# Fitting a nanobody to a RelE/ParE family toxin

The chemical problem at this site was its mixed surface. Helices and a short β-strand placed small and branched hydrophobic side chains among arginines, glutamates and polar amides. A binder had to cover the nonpolar patches without burying charged or hydrogen-bonding groups that had no partner.

The target was a type II toxin-antitoxin system RelE/ParE family toxin from Brevundimonas, possibly a single domain of it, and the binder was a 113-residue nanobody (VHH). All structures and all gains or losses in binding came from computation, and none was checked by experiment.

Target sequence: MKVIVTPVAQADLRRLGQFLVAKSPRAARRAVNLIEEALISLQEMPDRTPIREDGIRELMVRFGAGGYVARYRVMADHVIVLRIFHMREDR

Starting nanobody: QVQLQESGGGLVQPGGSLRLSCAASGTSFSDLLTGWYRQAPGKERELVASIFGRLLINYAESVEGRFTISRDNVKNTLYLQMNSLKPEDTAMYYCRDDANDSWGQGTQVTVSS

Predicted structure:
């Protein structure tokens, strides 16, 4: 199943990447690898996570004491990643 | 800072192919978000293809199945293979590394019958 990252989610990835590099280039590389692997994992069994509301699901990506959340929707033939944010960001 | 230089543009007939290259110098590409953008006359710059990390690839719907992005970390170069080119693909193509907030100078692609 194909994983599509929306323009809004791509902007989220850009923001997160710039923030991570500013804090620690090594941590940034580790976090990017984990987020990438998590998003790619949605190609298989994308409905394994609980539905929050309006068919939106969340995938948790642990990193250190916190992590990241990817909000996504499962469509008939693809997965659409809607948002990506750090767990400590105001929601 | 990283400096980015695009090459490989040119004039091609519809249905033709081109391979764009973006060489990074000064330092390497980041492993964050890198990609290709394009801007046609009178239009806003738009995303064509991107790589998040090393493997997560996304394409604009208009180029899906025709264009292929790749990166060679040994040569420190980002590529865009463009097949089945159409007149609407005519634009200045730019390479970008988001983590370094860097753009290339652009390379012109012209598809005309």
């Amino acid at each position: 199943m194909k994983v599509i990252v929306t323009p809004v989610a791509q902007a989220d990835l850009r923001r997160l990447g710039q923030f991570l590099v500013a804090k620690s280039p090594r941590a940034a590389r580790r976090a990017v690898n984990l987020i990438e692997e998590a998003l790619i994992s949605l190609q298989e069994m994308p409905d394994r996570t609980p539905i929050r509301e309006d068919g939106i699901r969340e995938l948790m990506v642990r990193f250190g004491a916190g992590g990241y959340v990817a909000r996504y929707r499962v469509m008939a033939d693809h997965v659409i990643v809607l948002r990506i944010f750090h767990m400590r960001e105001d929601r | 800072q990283v400096q980015l230089q695009e090459s490989g543009g040119g004039l091609v007939q519809p249905g033709g192919s081109l391979r764009l290259s973006c060489a990074a110098s000064g330092t390497s590409f980041s492993d964050l978000l890198t990609g290709w953008y394009r801007q046609a006359p009178g239009k806003e710059r738009e995303l064509v293809a991107s790589i998040f990390g090393r493997l997560l690839i996304n394409y604009a719907e208009s180029v899906e199945g025709r264009f292929t992005i790749s990166r060679d970390n040994v040569k420190n170069t980002l590529y865009l293979q463009m097949n089945s080119l159409k007149p609407e693909d005519t634009a200045m193509y730019y390479c970008r590394d988001d983590a370094n907030d860097s753009w290339g100078q652009g390379t012109q692609v012209t598809v005309s019958s």

Numbering runs sequentially along each chain and does not follow an antibody scheme. Every mutation was in the nanobody, and each mutant was compared with the parent sequence, meaning the best design up to that point. The starting nanobody had no reliable placement on the toxin, so its contacts could not be assigned.

## Mutant 1: F52P

F52P, in CDR2, was predicted to bind worse than the parent sequence. Proline removed the aromatic ring and the backbone NH and restricted the shapes available to the loop. Neither version docked convincingly, so the loss could not be traced to a contact. F52 stayed.

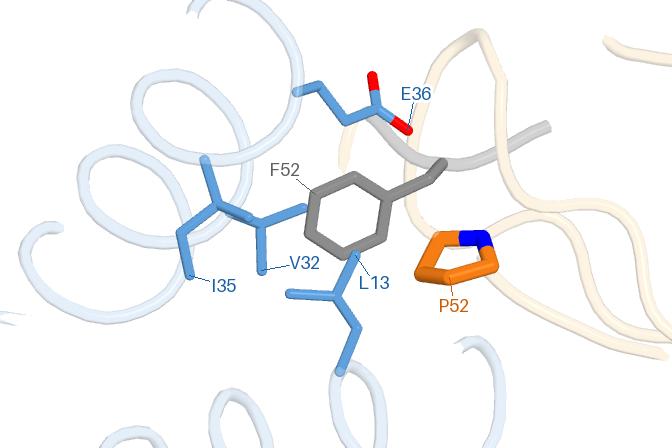
F52P near target L13, V32, I35 and E36, with the old side chain in gray, the new one in orange and target residues in blue. In every panel, a dashed line is a polar contact in that particular model; the discussion ignores those that don't recur across predictions.

## Mutant 2: R54W

R54W came out behind in the prediction and was dropped. It traded a flexible, positive CDR2 side chain for a large, rigid ring system. With both complexes uncertain, there was no telling whether the lost charge or the added bulk mattered.

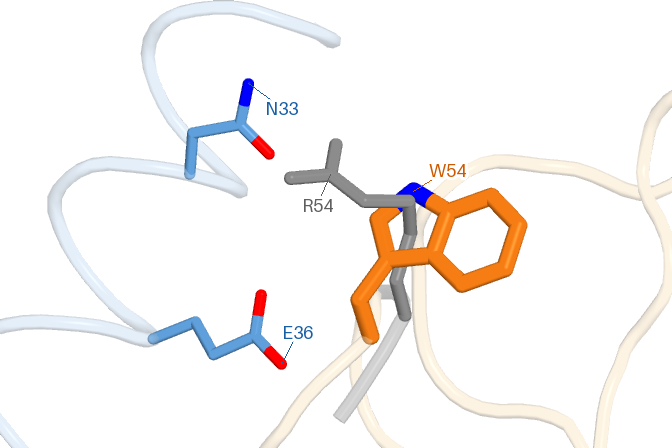
R54W with target N33 and E36.

## Mutant 3: I57T and A99V

Combining I57T in CDR2 with A99V in CDR3 left predicted binding about the same. The first mutation made a β-branched position more polar, and the second enlarged a small hydrophobic side chain. The nanobody still had no well-defined position, and neither mutation was kept.

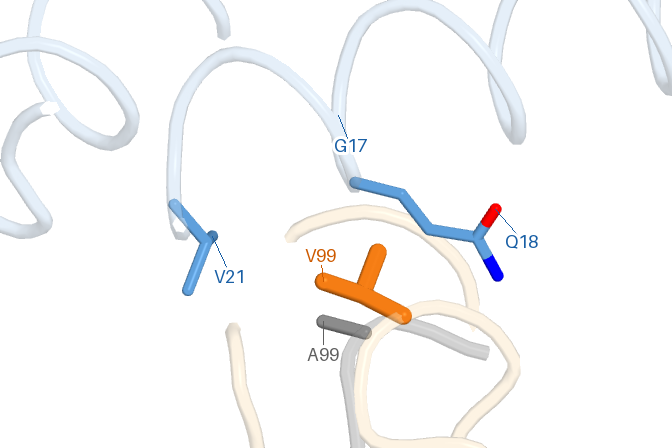
A99V with target G17, Q18 and V21.

## Mutant 4: L32Y and L56W

Together, L32Y in CDR1 and L56W in CDR2 were predicted to impair binding. Both replaced leucine with a larger aromatic, which needs more room and has fewer ways to fit. No dependable complex was available to show whether either caused crowding. Both leucines remained.

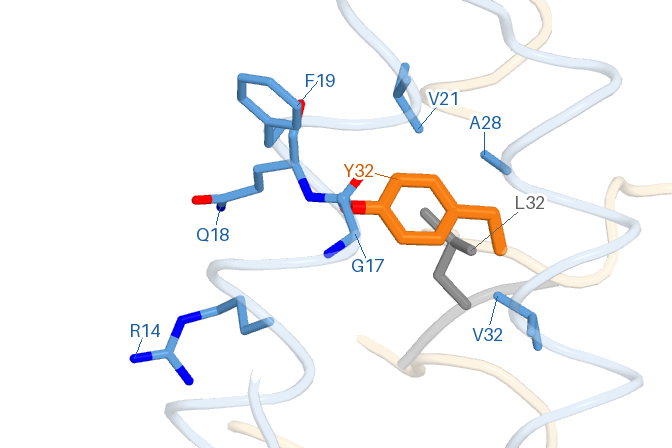
L32Y with target R14, G17, Q18, F19, V21, A28 and V32.

## Mutant 5: A99V

A99V by itself came out roughly level with the parent sequence in the prediction. The extra methyl groups in CDR3 did not settle the docking, and the mutation was not adopted. Read alongside mutant 3, this suggested that I57T had also done little in the starting background.

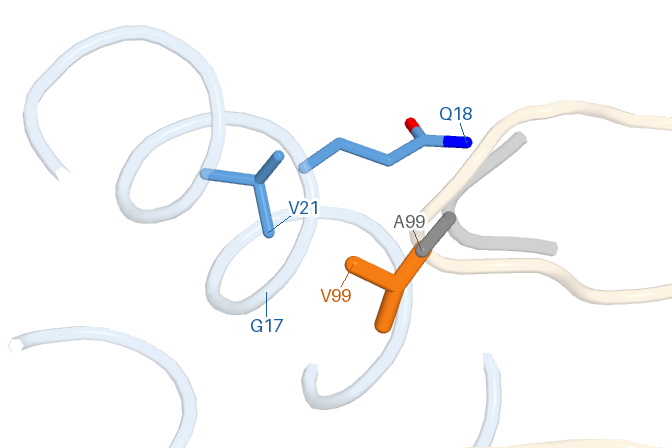
A99V with target G17, Q18 and V21.

## Mutant 6: L56H

The L56H mutant was predicted to bind worse, so it was discarded. Histidine put a polar ring in place of an aliphatic CDR2 side chain. Leucine had now been preferred to two different rings here, although L56W had been paired with another mutation. The structures were too uncertain to explain why.

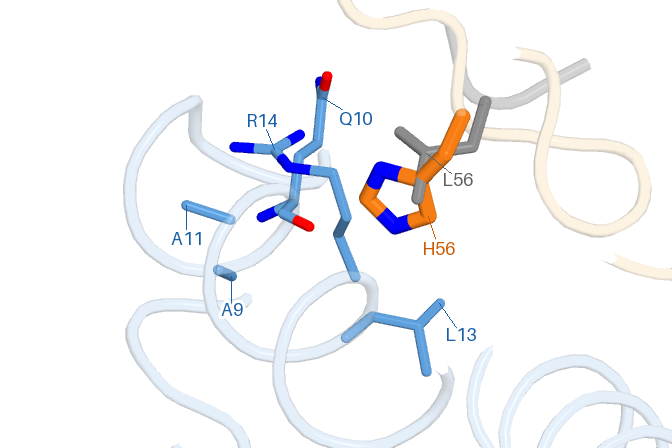
L56H with target A9, Q10, A11, L13 and R14, with the old binder laid onto the new pose.

## Mutant 7: D98Y

With D98Y in CDR3, the nanobody came out behind in the prediction. A short, negative side chain became a bulky, neutral one, which could affect both electrostatics and loop shape. Neither model gave trustworthy contacts, and D98 was retained.

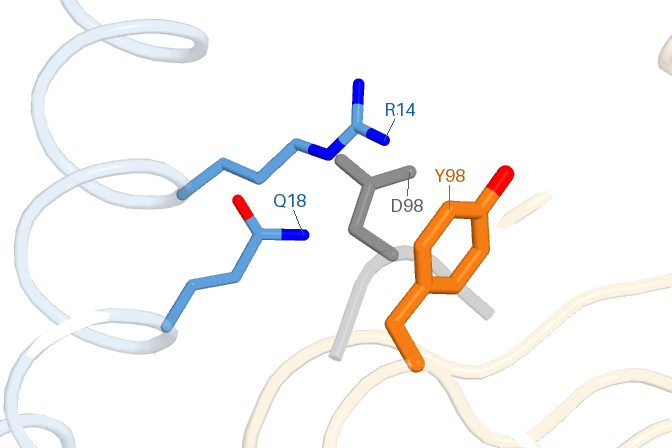
D98Y with target R14 and Q18.

## Mutant 8: F52I

F52I was predicted to improve binding. Where the phenylalanine version had lacked a defined binding mode, this mutant adopted one, with I52 resting against target V5 on the strand and Q10 on the neighboring helix.

Isoleucine kept the position hydrophobic in a more compact, branched shape, which plausibly fitted this junction better than a flat ring. Shrinking the residue was evidently not sufficient, since proline had done worse than phenylalanine. F52I became part of the parent sequence.

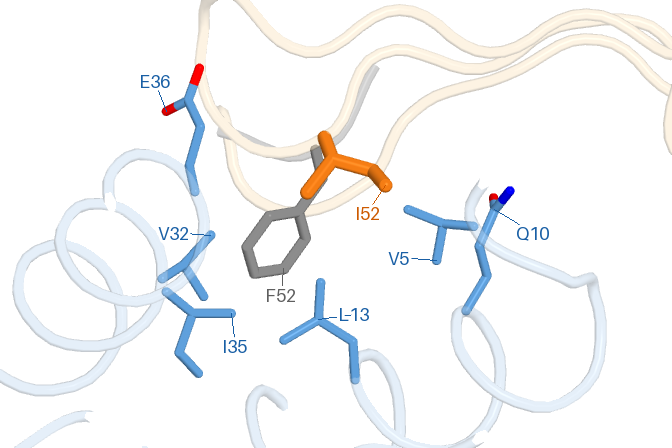
F52I with target V5, Q10, L13, V32, I35 and E36.

## Mutant 9: L32H and R96K

L32H in CDR1 plus R96K in CDR3 was predicted to bind far worse. In the parent sequence, L32 lay against target A28, R29 and V32, a surface suited to leucine because even arginine offers a nonpolar stem. Nanobody R96 packed against target R14 despite their shared positive charge.

The mutant no longer docked reliably. Histidine may have matched the hydrophobic patch poorly, while lysine kept the repulsion and gave up the flat guanidinium group that can let arginines stack. The two effects could not be separated, and both mutations were rejected.

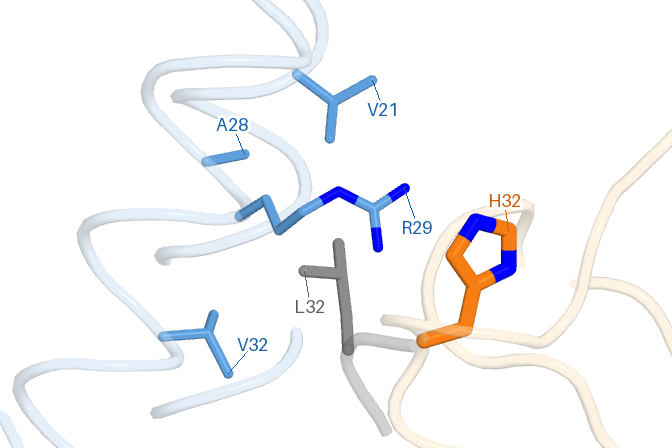
L32H with target V21, A28, R29 and V32, with the mutant laid onto the earlier design's pose.

## Mutant 10: F29L and L55R

The pair F29L in CDR1 and L55R in CDR2 came out far ahead in the prediction. Nanobody position 29 made no consistent contact with the toxin before or after. At position 55, the backbone hydrogen bond to target E36 persisted, and arginine added packing against target I40.

Arginine suited this region in principle, since its long stem could cover I40 while its charge sat near the acidic E36 and E37. That made L55R the more visible explanation, but F29L could have helped by reshaping CDR1, and neither was tested alone. Both were carried forward.

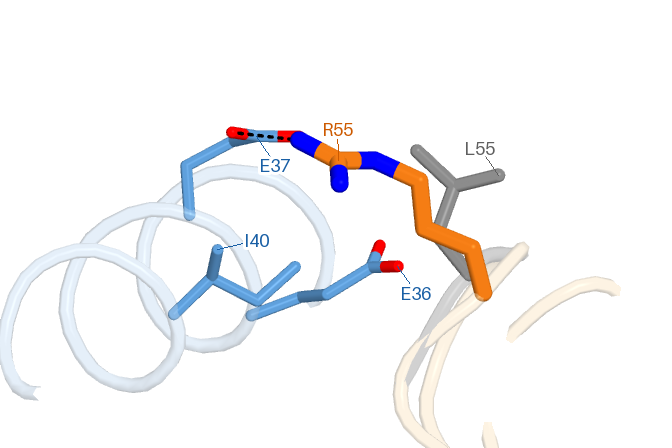
L55R with target E36, E37 and I40.

## Mutant 11: L32R and G53D

Introducing L32R in CDR1 and G53D in CDR2 was predicted to impair binding severely. L32 had covered target A28, R29 and V32, while G53 had only grazed target V32 and E36. After the mutations, the placement of the nanobody became uncertain.

Each mutation put a charge where a like charge had been close by: arginine beside target R29 and aspartate beside target E36. Repulsion or crowding at either position could have been responsible. The parent sequence was unchanged.

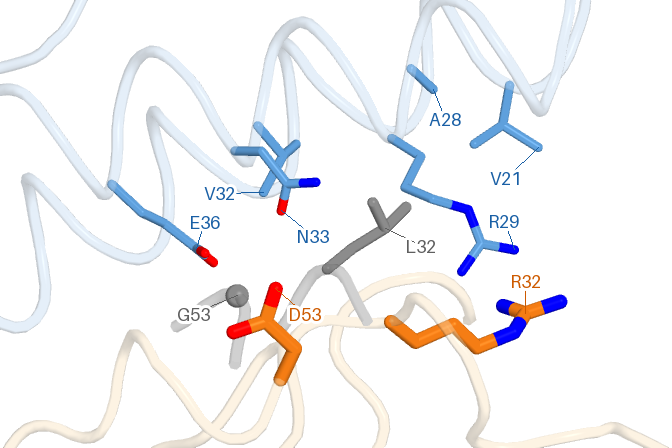
L32R and G53D with target V21, A28, R29, V32, N33 and E36.

## Mutant 12: D31P

D31P, in CDR1, fell far behind in the prediction and was not kept. The aspartate had only brushed target R29, V32 and N33, yet with proline the defined binding mode disappeared. Such light contacts did not readily explain so large a loss. Proline may have distorted the loop that presented L32 and L33, and removing a negative charge near target R29 may have contributed.

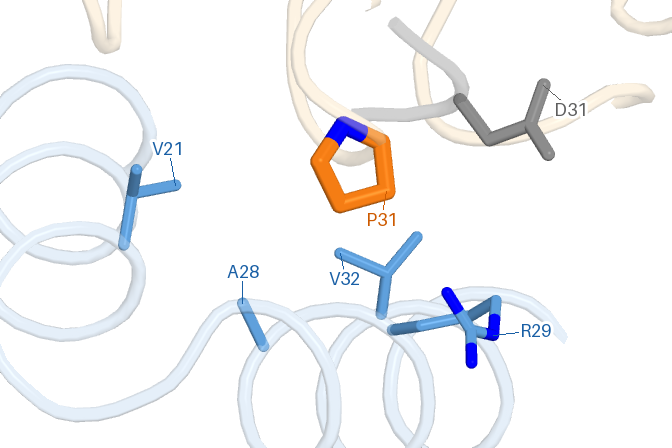
D31P with target V21, A28, R29 and V32.

## Mutant 13: L33R and R55H

The mutant carrying L33R in CDR1 and R55H in CDR2 was predicted to bind much worse. L33 had packed against target Q10 and R14, and R55 had lain on target I40 while its backbone hydrogen bonded to E36. The mutant had no dependable docked structure.

An arginine at position 33 would have added positive charge where target R14 already faced nanobody R96. Histidine at position 55 was shorter than arginine and mostly neutral, probably a poorer match for the acidic helix. Either could have done the damage, and both were dropped.

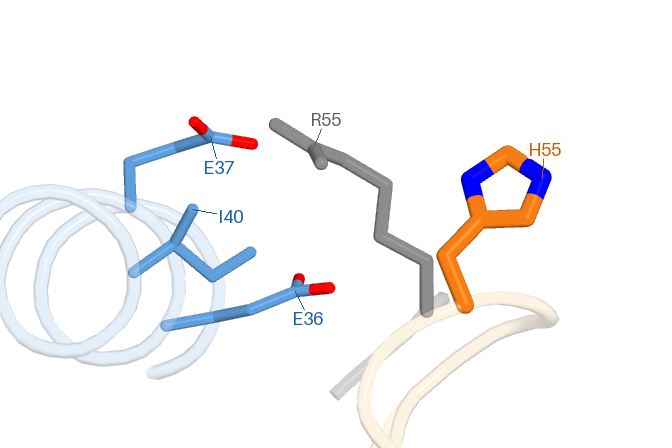
R55H with target E36, E37 and I40, with the mutant laid onto the earlier design's pose.

## Mutant 14: D97H and A99V

D97H and A99V, both in CDR3, were together predicted to improve binding. Neither original residue had engaged the toxin consistently. H97 now touched target R14 lightly, while V99 packed against target Q18 and V21 and formed a backbone hydrogen bond to Q18. The gain came despite the loss of packing between nanobody I52 and target L13, and between nanobody D98 and target R14.

Valine offered more hydrophobic surface for V21 than alanine had. A99V had made little difference in the starting nanobody, so its contacts may have depended on an established binding mode, on D97H, or on both. The credit could not be divided, and both mutations entered the parent sequence.

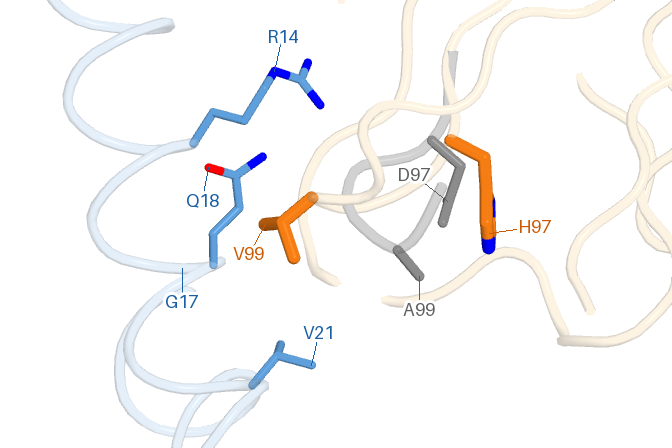
A99V and D97H with target R14, G17, Q18 and V21, with the old binder laid onto the new pose.

## Mutant 15: D31R and G53L

D31R in CDR1 with G53L in CDR2 came out far behind in the prediction. D31 had skimmed target V32 and N33, whereas R31 found no steady partner. G53 had made only light contact with target V32, N33 and E36, but L53 packed against L13, V32, I35 and E36. Elsewhere, nanobody L56 gained packing on target V3, while L32 lost target R29 and N58 lost its packing on target V5.

The added contacts did not translate into better predicted binding. Leucine may have wedged the interface into a poorer arrangement, and the charge reversal at position 31 may have been unfavorable near target R29. Neither mutation was retained.

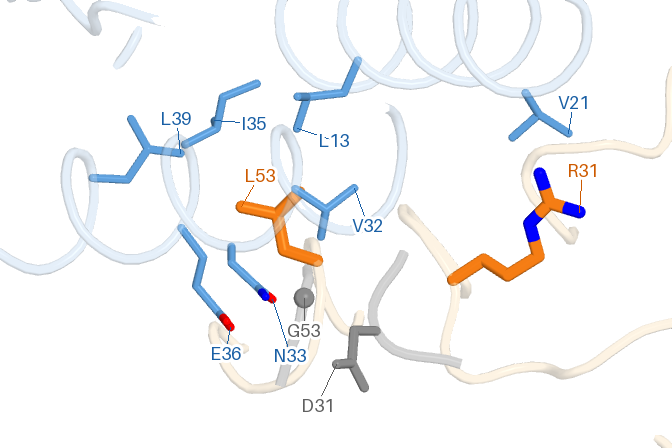
G53L and D31R with target L13, V21, V32, N33, I35, E36 and L39.

## Mutant 16: G53T

On its own, G53T was predicted to impair binding sharply, and it was rejected. Glycine had sat lightly against target V32, N33 and E36, and the threonine mutant could not be placed with confidence.

This isolated a position that had previously been changed only in pairs. Acidic, hydrophobic and small polar replacements had all appeared in much poorer mutants, suggesting that CDR2 needed either the small size of glycine or its backbone freedom.

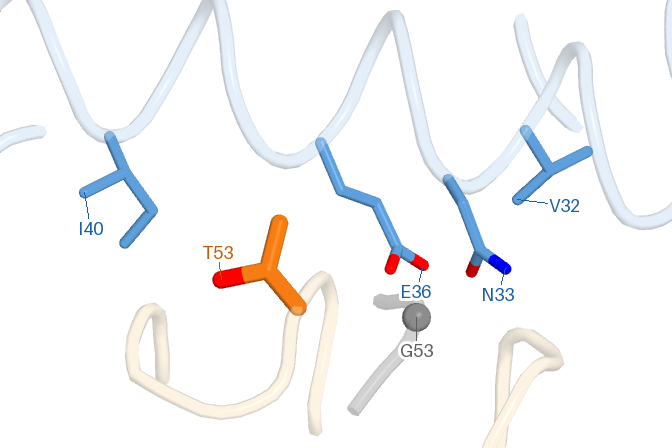
G53T with target V32, N33, E36 and I40.

## The overall best design

Mutant 14 was the best design, carrying F29L, F52I, L55R, D97H and A99V. It was predicted to bind far better than the starting nanobody, and its interface was modelled with confidence.

Final nanobody: QVQLQESGGGLVQPGGSLRLSCAASGTSLSDLLTGWYRQAPGKERELVASIIGRRLINYAESVEGRFTISRDNVKNTLYLQMNSLKPEDTAMYYCRHDVNDSWGQGTQVTVSS

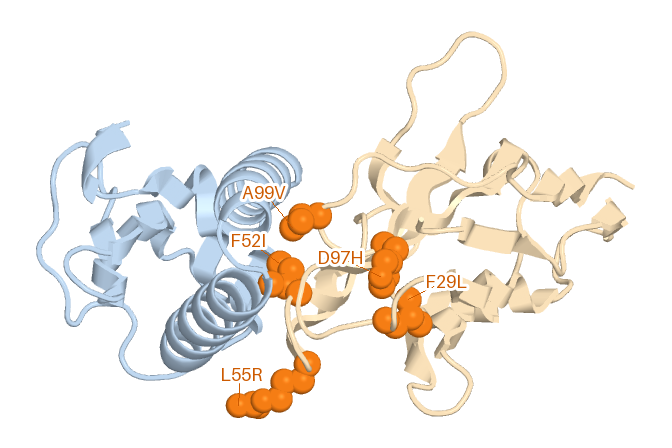
The whole final complex, with the target in pale blue, the nanobody in pale orange and side chains that differ from the start as orange spheres.

## What the predictions favored at this site

CDR2 carried much of the modelled interface. The predictions favored a compact, branched hydrophobe at position 52 against target V5 and Q10, and glycine at 53. The backbones of R54, R55 and L56 hydrogen bonded to target E36. A long, positive side chain suited position 55, where arginine covered target I40 and, in the final model, formed a salt bridge with E37. L56 packed on target L39 and I40, S50 hydrogen bonded to Q10, and N58 lay along I4 and V5 while bonding to the V5 backbone.

In CDR1, the favored design kept aliphatic side chains, with L32 on target R29 and V32 and L33 on target L13 and R14. In CDR3, it paired a small hydrophobe, V99, with target Q18 and V21. The V99 backbone and D101 hydrogen bonded to target Q18, while R96 and the D98 backbone engaged target R14. The framework also contributed, with Y37 bonding to target R14, L47 resting on P7, and E64 forming a salt bridge with K2.

The clearest things to avoid were threonine at nanobody position 53, and probably any side chain there, and proline at 31. Single mutations in the starting nanobody also argued against P52, W54, H56 and Y98. Rings or positive charge at 32 and arginine at 33 looked unfavorable, though that evidence came only from paired mutations. Overall, the predictions favored modest aliphatic side chains on the nonpolar patches, positive charge by the target's glutamates, and loops left free to make their backbone hydrogen bonds.